Scientist: The target is a thioesterase from Burkholderiales, possibly just one domain of it.

Target sequence: MAESAQLDYVIRTGLMRDMLSRGYSFVNTSQLVRFARPVRLFSRVAVASQVIYADDKCAYFHHVFTVGTLLHAEVFVKMKFKKGRLTIAPSQLLGSFAGPKPALLQHWDDTLAAAPQDLHA

Starting minibinder: MSIEEKVEIVEREIREYAKRLGKKVKIEIRGNILYAQVGKNIAVIIFSEDGKIEVYLGYKEPDISDFDQIMIPPSADVMNQ

A model of the two together, with the target as the first chain:
């Protein structure tokens, strides 16, 4: 876990550090975590990370956790970018993404919206 | 382990986590789906028959511009079948 996660983290942190130095901030508004297999203490976990989509509202990150060739967990992160109080379109900073928004991202919003109303109050 | 047993274990873990943080907790269970609010965070946890677990996390009223998000991972016992 440590060496692979540290490498991916350093690459991701470097990008985010550059944006922070330019006055941007990030708001993690939602996460989707899929646990397929347990991650044992002291397992060698590989982490692969990427930006999978961005539009004028949000950027979406995907992290895949594997042990050997087996998938153990996935983490999706939805972020808004801000500069001061202004929301900034992430596509302006990260570039355009070809193709349609993945359907998983729409399902994600629907699942949270379906939570009982008394939890939203 | 049955889905019902997994749900009960995770509910207990969420309540213990909220107590350690001094945060309010609300939980509603509908079959294989656990809905939880811990402070401002909302979680929807879905327990599949194949042992996979999906956790959807969101904020009810976010006033945060940082990366401090709270995720409660399932225990190893819940993940083992």
């Amino acid at each position: 876990m440590a060496e692979s996660a540290q490498l991916d983290y350093v690459i991701r942190t470097g990008l985010m550090r550059d944006m922070l130095s330019r006055g941007y901030s990030f708001v993690n508004t939602s996460q989707l975590v899929r646990f397929a297999r347990p991650v044992r203490l002291f397992s060698r976990v590989a982490v692969a990370s990427q930006v999978i989509y961005a539009d004028d509202k949000c950027a979406y990150f995907h992290h895949v956790f594997t042990v050997g060739t087996l998938l153990h967990a996935e983490v999706f992160v939805k972020m808004k970018f801000k500069k001061g109080r202004l929301t900034i379109a992430p596509s302006q900073l990260l570039g355009s993404f070809a193709g349609p928004k993945p359907a998983l991202l729409q399902h994600w919003d629907d699942t949270l919206a379906a939570a009982p109303q008394d939890l939203h109050a | 382990m049955s889905i019902e047993e997994k749900v009960e274990i995770v509910e207990r873990e969420i309540r213990e986590y909220a107590k350690r943080l001094g945060k309010k907790v609300k939980i509603e269970i509908r079959g294989n789906i656990l809905y939880a609010q811990v402070g401002k965070n909302i979680a929807v946890i879905i327990f599949s028959e194949d042992g996979k677990i999906e956790v959807y996390l969101g904020y009810k009223e976010p006033d945060i511009s940082d990366f401090d998000q709270i995720m409660i991972p399932p225990s190893a016992d819940v993940m083992n079948q």

Colleague: All structures and effects here come from computation, not from experiment.

Scientist: What does Lys52Trp + Tyr59Asn do to the binder?

Colleague: The predicted effect is strongly negative. Tyr59 originally rests against the target's Asn28 and Thr29, while Lys52 only grazes its Phe35 and Ala36. The variant has no reliable binding pose, so I can't tell which mutation is responsible. The starting design remains the current lead.

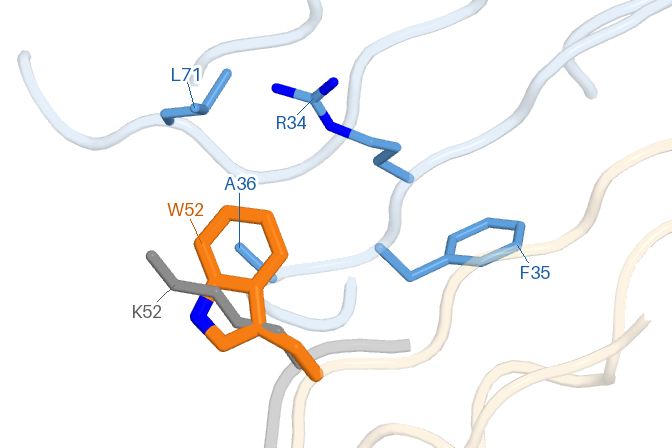
Lys52Trp near target Arg34, Phe35 and Ala36, with the old side chain gray, the new one orange and target residues blue. Only one of the repeated predictions is pictured each time, with dashes for its possible hydrogen bonds; a bond that most other predictions lack is treated as absent in the text.

Scientist: How about Lys26Val + Tyr35Met + Gln37Glu?

Colleague: This trial also has a large negative predicted effect. All three original residues touch target Leu119, and Tyr35 covers Ala115 and Pro116 as well. Disturbing that shared patch may be why the model cannot place the variant with confidence.

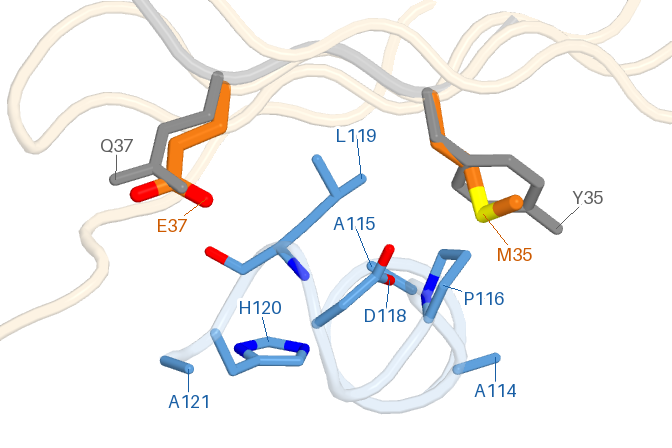
Tyr35Met and Gln37Glu laid onto the earlier pose, near target Ala115, Pro116 and Leu119.

Scientist: And Leu21Phe + Gly58Lys?

Colleague: The predicted effect is positive, and both mutations enter the current lead. Position 21 makes no lasting target contact either way. Gly58 hardly reaches the target, whereas lysine lies against its Leu112, plausibly using the hydrocarbon part of the side chain. Binder Pro62 also gains contact with target Thr29.

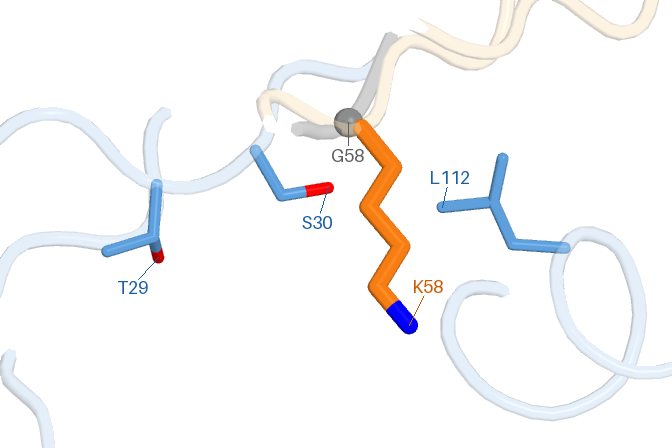
Gly58Lys beside target Thr29, Ser30 and Leu112.

Scientist: What happens with Tyr17Arg + Lys24Asp + Glu28Gln?

Colleague: Their predicted effect is positive, so all three are carried forward. Positions 17 and 24 stay off the interface. Glu28 touches target Pro116 but sits near the like-charged Asp118, and neutral glutamine may relieve that repulsion. The pose shifts and sheds some packing elsewhere, though, so the cause is uncertain.

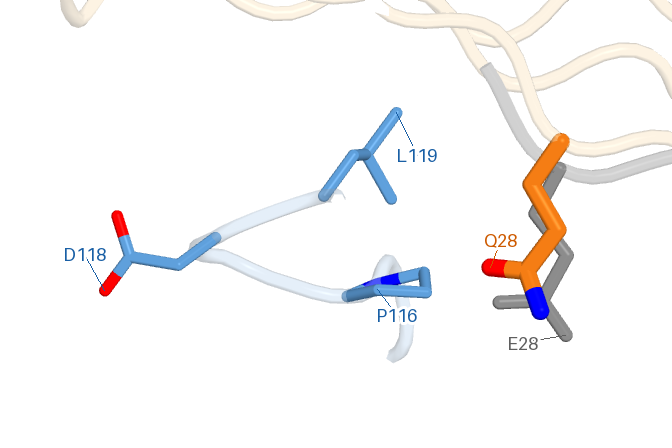
Glu28Gln near target Pro116, Asp118 and Leu119.

Scientist: Where does Ile42Thr + Leu57His + Ala76Leu take us?

Colleague: In a negative direction, by prediction. Threonine loses the contact Ile42 makes with target Gln117. His57 keeps the backbone bonds to target Ser30 and Gln31 and adds a hydrogen bond, while Leu76 reaches target Pro38. Those gains apparently don't make up for replacing two hydrophobic side chains with polar ones.

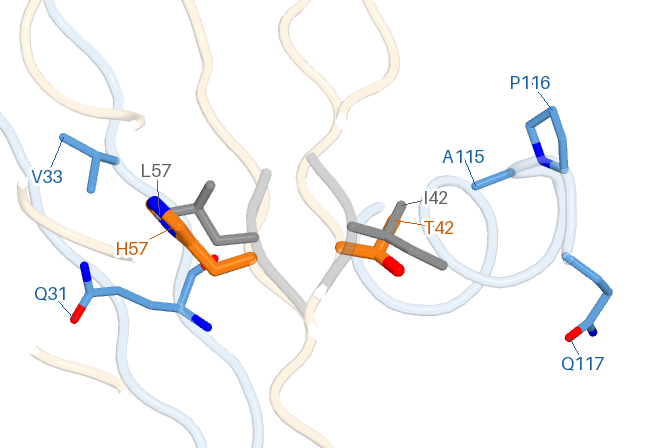
Leu57His and Ile42Thr with target Gln31, Val33 and Gln117.

Scientist: What about Lys52Thr + Tyr59Ala?

Colleague: The prediction is sharply negative. Position 52 merely brushes target Phe35 before and after. In the current lead, Tyr59 lies along the target strand from Asn28 to Gln31. Alanine retains the backbone hydrogen bond to target Thr29 but none of that packing, which suggests the ring matters beyond the strand pairing.

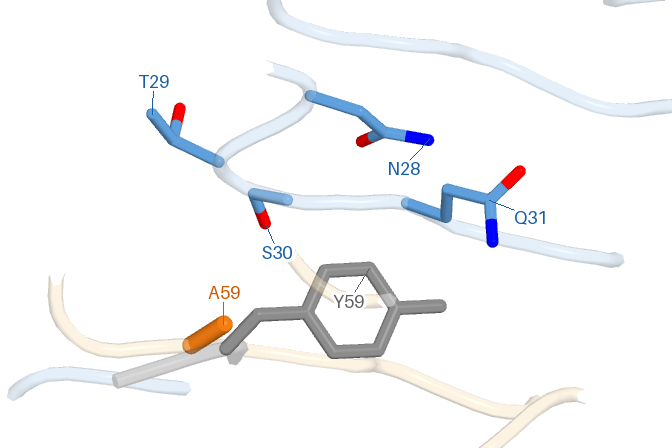
Tyr59Ala against target Asn28, Thr29, Ser30 and Gln31.

Scientist: How does Tyr56Leu + Met79Trp fare?

Colleague: Its predicted effect is negative. Leu56 still meets target Leu32, Trp108, Thr111 and Leu112, but loses tyrosine's hydrogen bond to His107. Trp79 trades target Arg37 for Phe35. An aromatic ring may fill the hydrophobic site around position 56 better, although the tryptophan could share the blame.

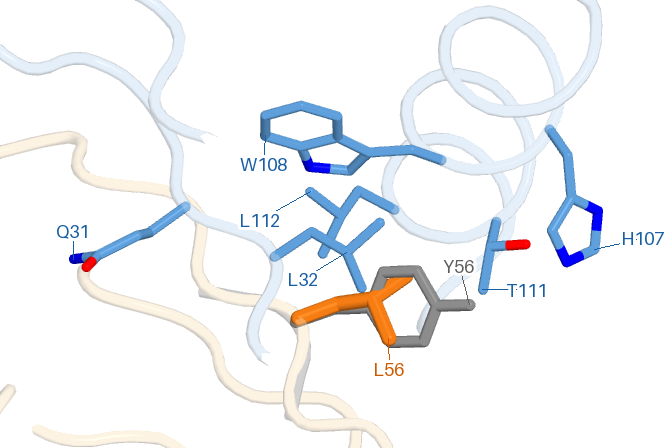
Tyr56Leu among target Leu32, His107, Trp108, Thr111 and Leu112.

Scientist: And Ala76Gly + Met79Leu?

Colleague: The predicted effect is neutral, and the current lead stands. Position 76 has only glancing contact in either form. Leu79 gives up target Ala36 and Arg37, keeps Pro38 and picks up Phe35, which looks like an even exchange.

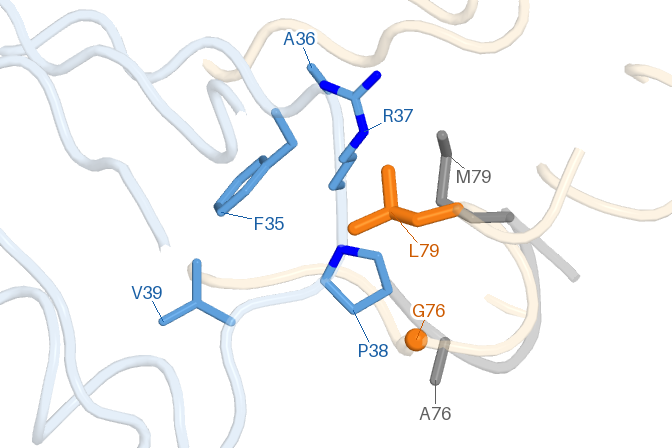
Met79Leu and Ala76Gly beside the target stretch from Phe35 to Val39.

Scientist: What comes of Val55Pro + Leu57Met + Tyr59Trp?

Colleague: A heavily negative predicted effect, with no dependable pose. All three original residues pair their backbones with the target strand, at Val33, Gln31 and Thr29 respectively. Proline has no amide hydrogen and fits poorly within strands, so it is a likely culprit, but this trial doesn't isolate it.

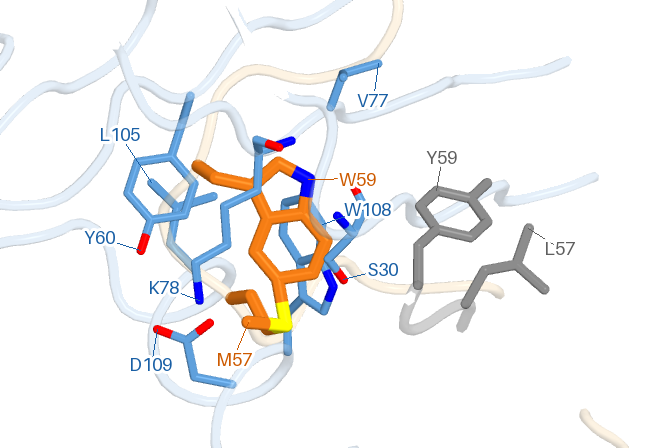
Tyr59Trp and Leu57Met laid onto the earlier pose, near target Ser30, Tyr60 and Trp108.

Scientist: What about Lys26Trp + Glu54Tyr + Tyr59Asn?

Colleague: That is predicted to be very negative. Trp26 stays on target Leu119, but Tyr54 forfeits the salt bridge to target Arg34. Asn59 holds only target Thr29, and binder Tyr56 loses its bond to target His107. Giving up both a charge pair and broad aromatic packing probably explains the drop.

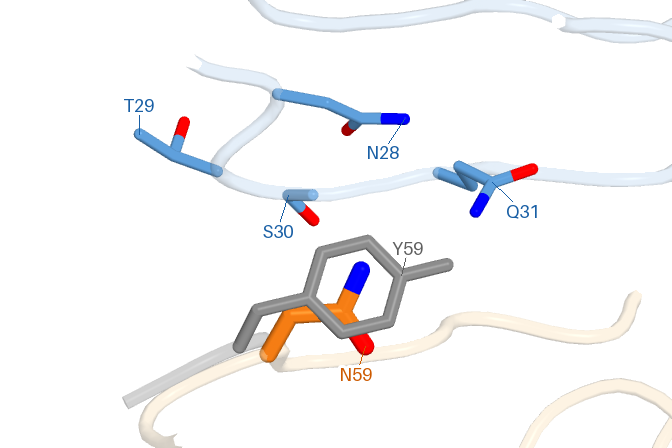
Tyr59Asn alongside target Asn28, Thr29, Ser30 and Gln31.

Scientist: How does Ala36Phe + Val55Leu + Asn80Val do?

Colleague: The predicted effect is negative by a wide margin. Leu55 adds packing on target Val33 and Phe35, while positions 36 and 80 have little contact before or after. However, binder Tyr56 and Lys58 both leave target Leu112, and the bond to target His107 disappears. The added bulk may unsettle that neighboring patch.

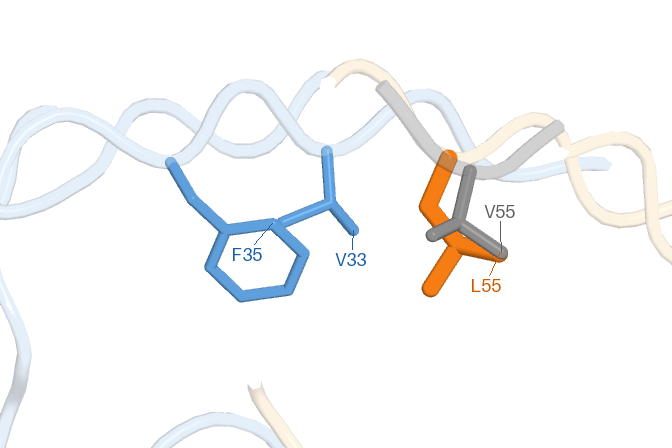
Val55Leu next to target Val33 and Phe35.

Scientist: And Ile27Trp + Pro73Gly + Ser75Ala?

Colleague: The prediction is positive, and these join the current lead. Trp27 only skims the target's tail, Gly73 has no steady contact, and Ala75 stays on target Phe35 while losing serine's hydrogen bond to the Val39 backbone. Binder Ile53 and Ala76 now also meet target Phe35, and Lys52 meets target Ala36. A closer fit around that ring may be the benefit.

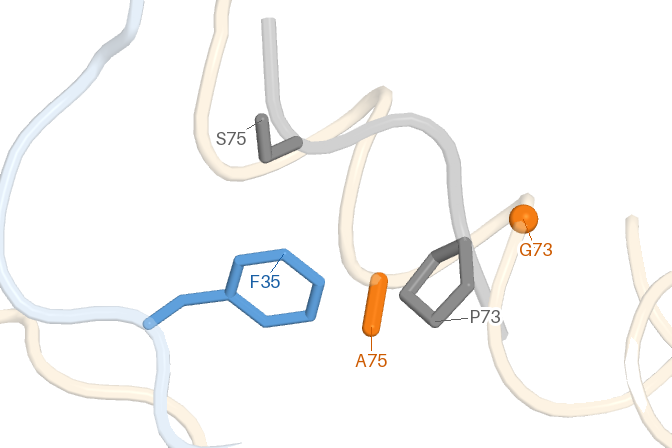
Ser75Ala and Pro73Gly near target Phe35, with the old binder laid onto the new pose.

Scientist: What does Arg30Gln + Leu57Tyr + Gln81Leu give?

Colleague: A negative predicted effect. Gln30 loses arginine's contact with target Pro116, and position 81 contributes little either way. Tyr57 adds a hydrogen bond to target Gln31, but binder Ile53 leaves target Phe35 and binder Ile64 leaves target Asn28. New polar contacts, including some to target Asp118, seem not to repay the lost packing.

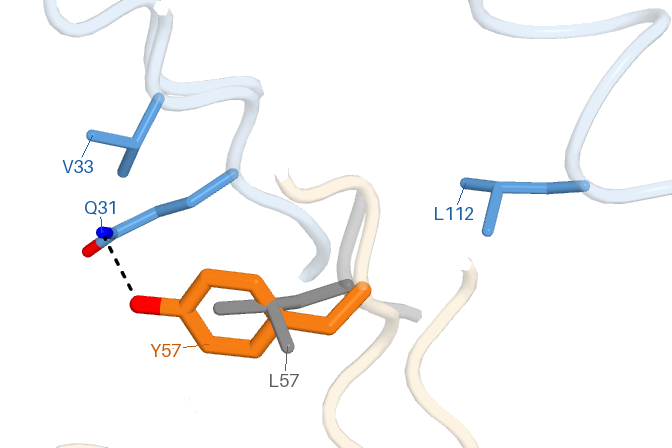
Leu57Tyr with target Gln31, Val33 and Leu112.

Scientist: How about Ile64Leu + Asp68Lys?

Colleague: Essentially no change is predicted, so neither is kept. Lys68 forms a salt bridge with target Glu3 that aspartate cannot, while Leu64 loosens the contact with target Asn28. The two may cancel, or both may matter little.

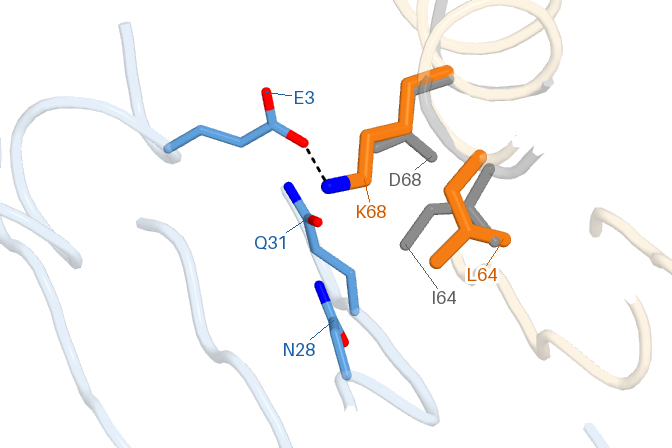
Asp68Lys and Ile64Leu near target Glu3, Asn28 and Gln31.

Scientist: And Lys26Leu + Tyr35Arg + Glu54Gln?

Colleague: Here the predicted effect is negative. Leu26 keeps target Leu119 and adds Ala121, but Arg35 no longer reaches that leucine as tyrosine does. Gln54 reduces the salt bridge with target Arg34 to a neutral hydrogen bond. Either loss could account for the result.

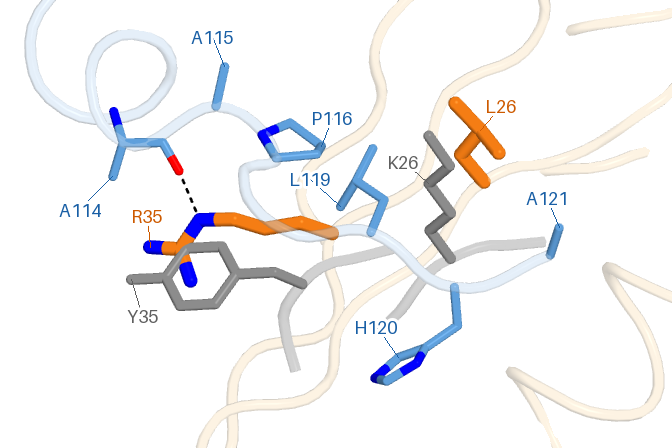
Tyr35Arg and Lys26Leu by target Ala115, Pro116, Leu119 and Ala121.

Scientist: What does Gln28His + Ile53Val do?

Colleague: It comes out neutral in the prediction, leaving the current lead in place. Position 28 remains at the fringe of the interface. Val53 loses isoleucine's packing on target Phe35 but preserves the backbone hydrogen bond to it, which may be the more important interaction there.

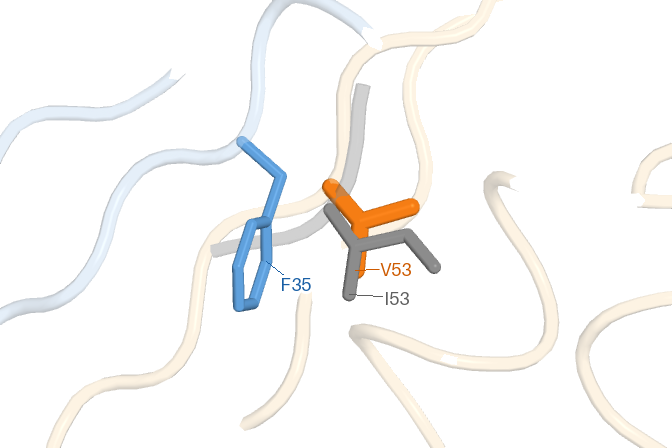
Ile53Val beside target Phe35.

Scientist: What about Ile46Val + Val55Ile + Asn80Glu?

Colleague: The predicted effect is negligible, and none is adopted. Ile55 keeps its backbone pairing and gains packing on target Val33 and Phe35, as binder Ile53 loses that ring. Val46 drops a faint contact with target Thr111. Glu80 gives up a bond to the backbone of target Val39 and approaches the like-charged Glu3. Gains and losses appear to balance.

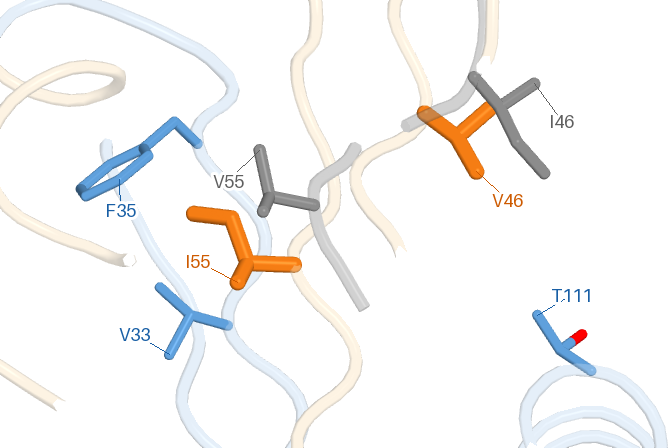
Val55Ile and Ile46Val with target Val33, Phe35 and Thr111.

Scientist: How does Lys52Glu + Leu57Val turn out?

Colleague: Neutral again, by prediction, so the current lead is unchanged. Glu52 touches target Ala36 just as lysine does, suggesting that charge matters little there. Val57, well suited to a strand, maintains the backbone bonds to target Ser30 and Gln31 and the packing on Gln31.

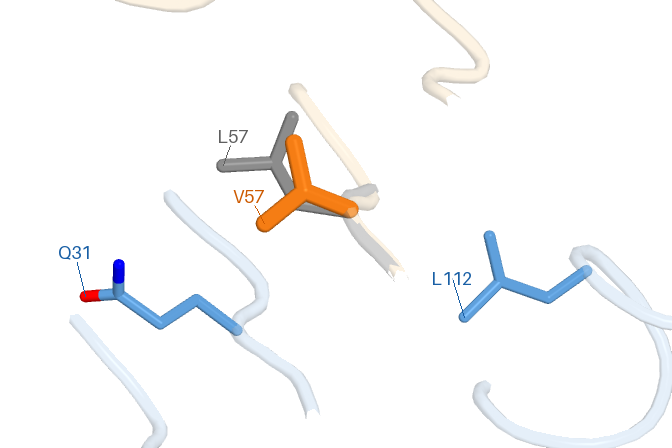
Leu57Val near target Gln31 and Leu112.

Scientist: And Ile53Trp + Tyr56Ile + Ile72Phe?

Colleague: The predicted effect is large and negative. Each new residue keeps its predecessor's target partners, so direct contacts explain little. Elsewhere, binder Leu57, Ile64 and Ala76 lose packing on target Gln31, Asn28 and Phe35 respectively. Two larger rings may crowd target Phe35, and isoleucine may fill the site of binder Tyr56 poorly.

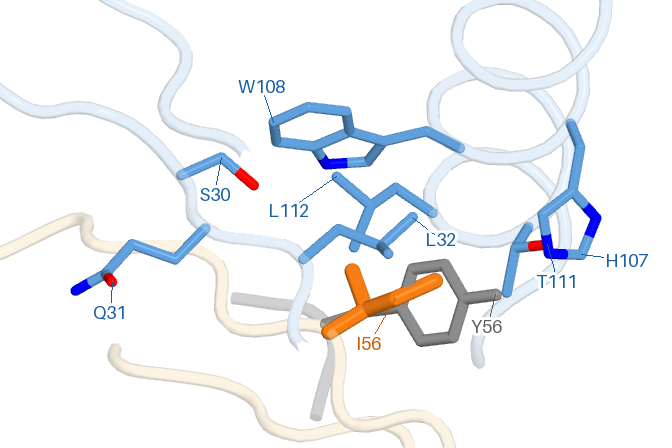
Tyr56Ile among target Leu32, Trp108, Thr111 and Leu112.

Scientist: Which design is best overall?

Colleague: The current lead, carrying Tyr17Arg + Leu21Phe + Lys24Asp + Ile27Trp + Glu28Gln + Gly58Lys + Pro73Gly + Ser75Ala. It is predicted to be far better than the start, with a confidently modelled interface.

Final sequence: MSIEEKVEIVEREIRERAKRFGKDVKWQIRGNILYAQVGKNIAVIIFSEDGKIEVYLKYKEPDISDFDQIMIGPAADVMNQ

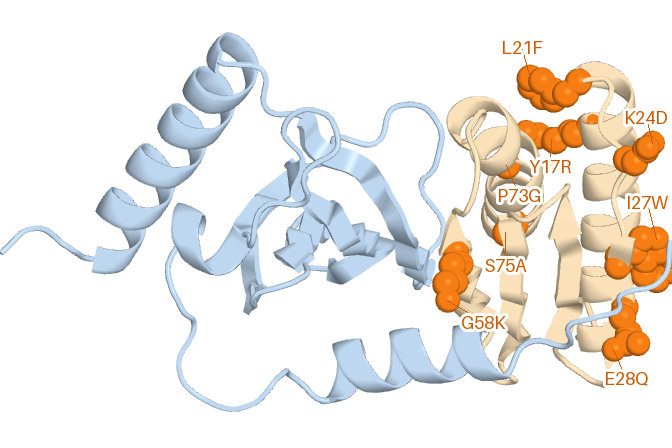
The final complex, with the target pale blue, the binder pale orange and side chains that differ from the start as orange spheres.

Scientist: So what does this target want from a binder?

Colleague: The predictions favor a strand whose backbone, at binder positions 53, 55, 57 and 59, pairs with the target from Phe35 to Thr29. Compact hydrophobic side chains suit the first three positions, and tyrosine suits 59. They also favor Tyr56 against target Leu32, Trp108, Thr111 and Leu112, with Lys58 reaching that last leucine, and an acidic residue at 54 facing target Arg34.

On the flanks, they favor binder Tyr35, Arg30 and Lys26 over the target's Ala115, Pro116 and Leu119, and a neutral residue at 28 near target Asp118. Target Phe35 is best covered by small or aliphatic side chains, such as binder Ile72, Ala75, Ala76 and Met79.

They disfavor proline in the pairing strand, replacing any of those three tyrosines, large rings at 53 or 57, and trading packing for extra polar contacts. Every trial combines mutations, so these preferences for individual positions remain inferences.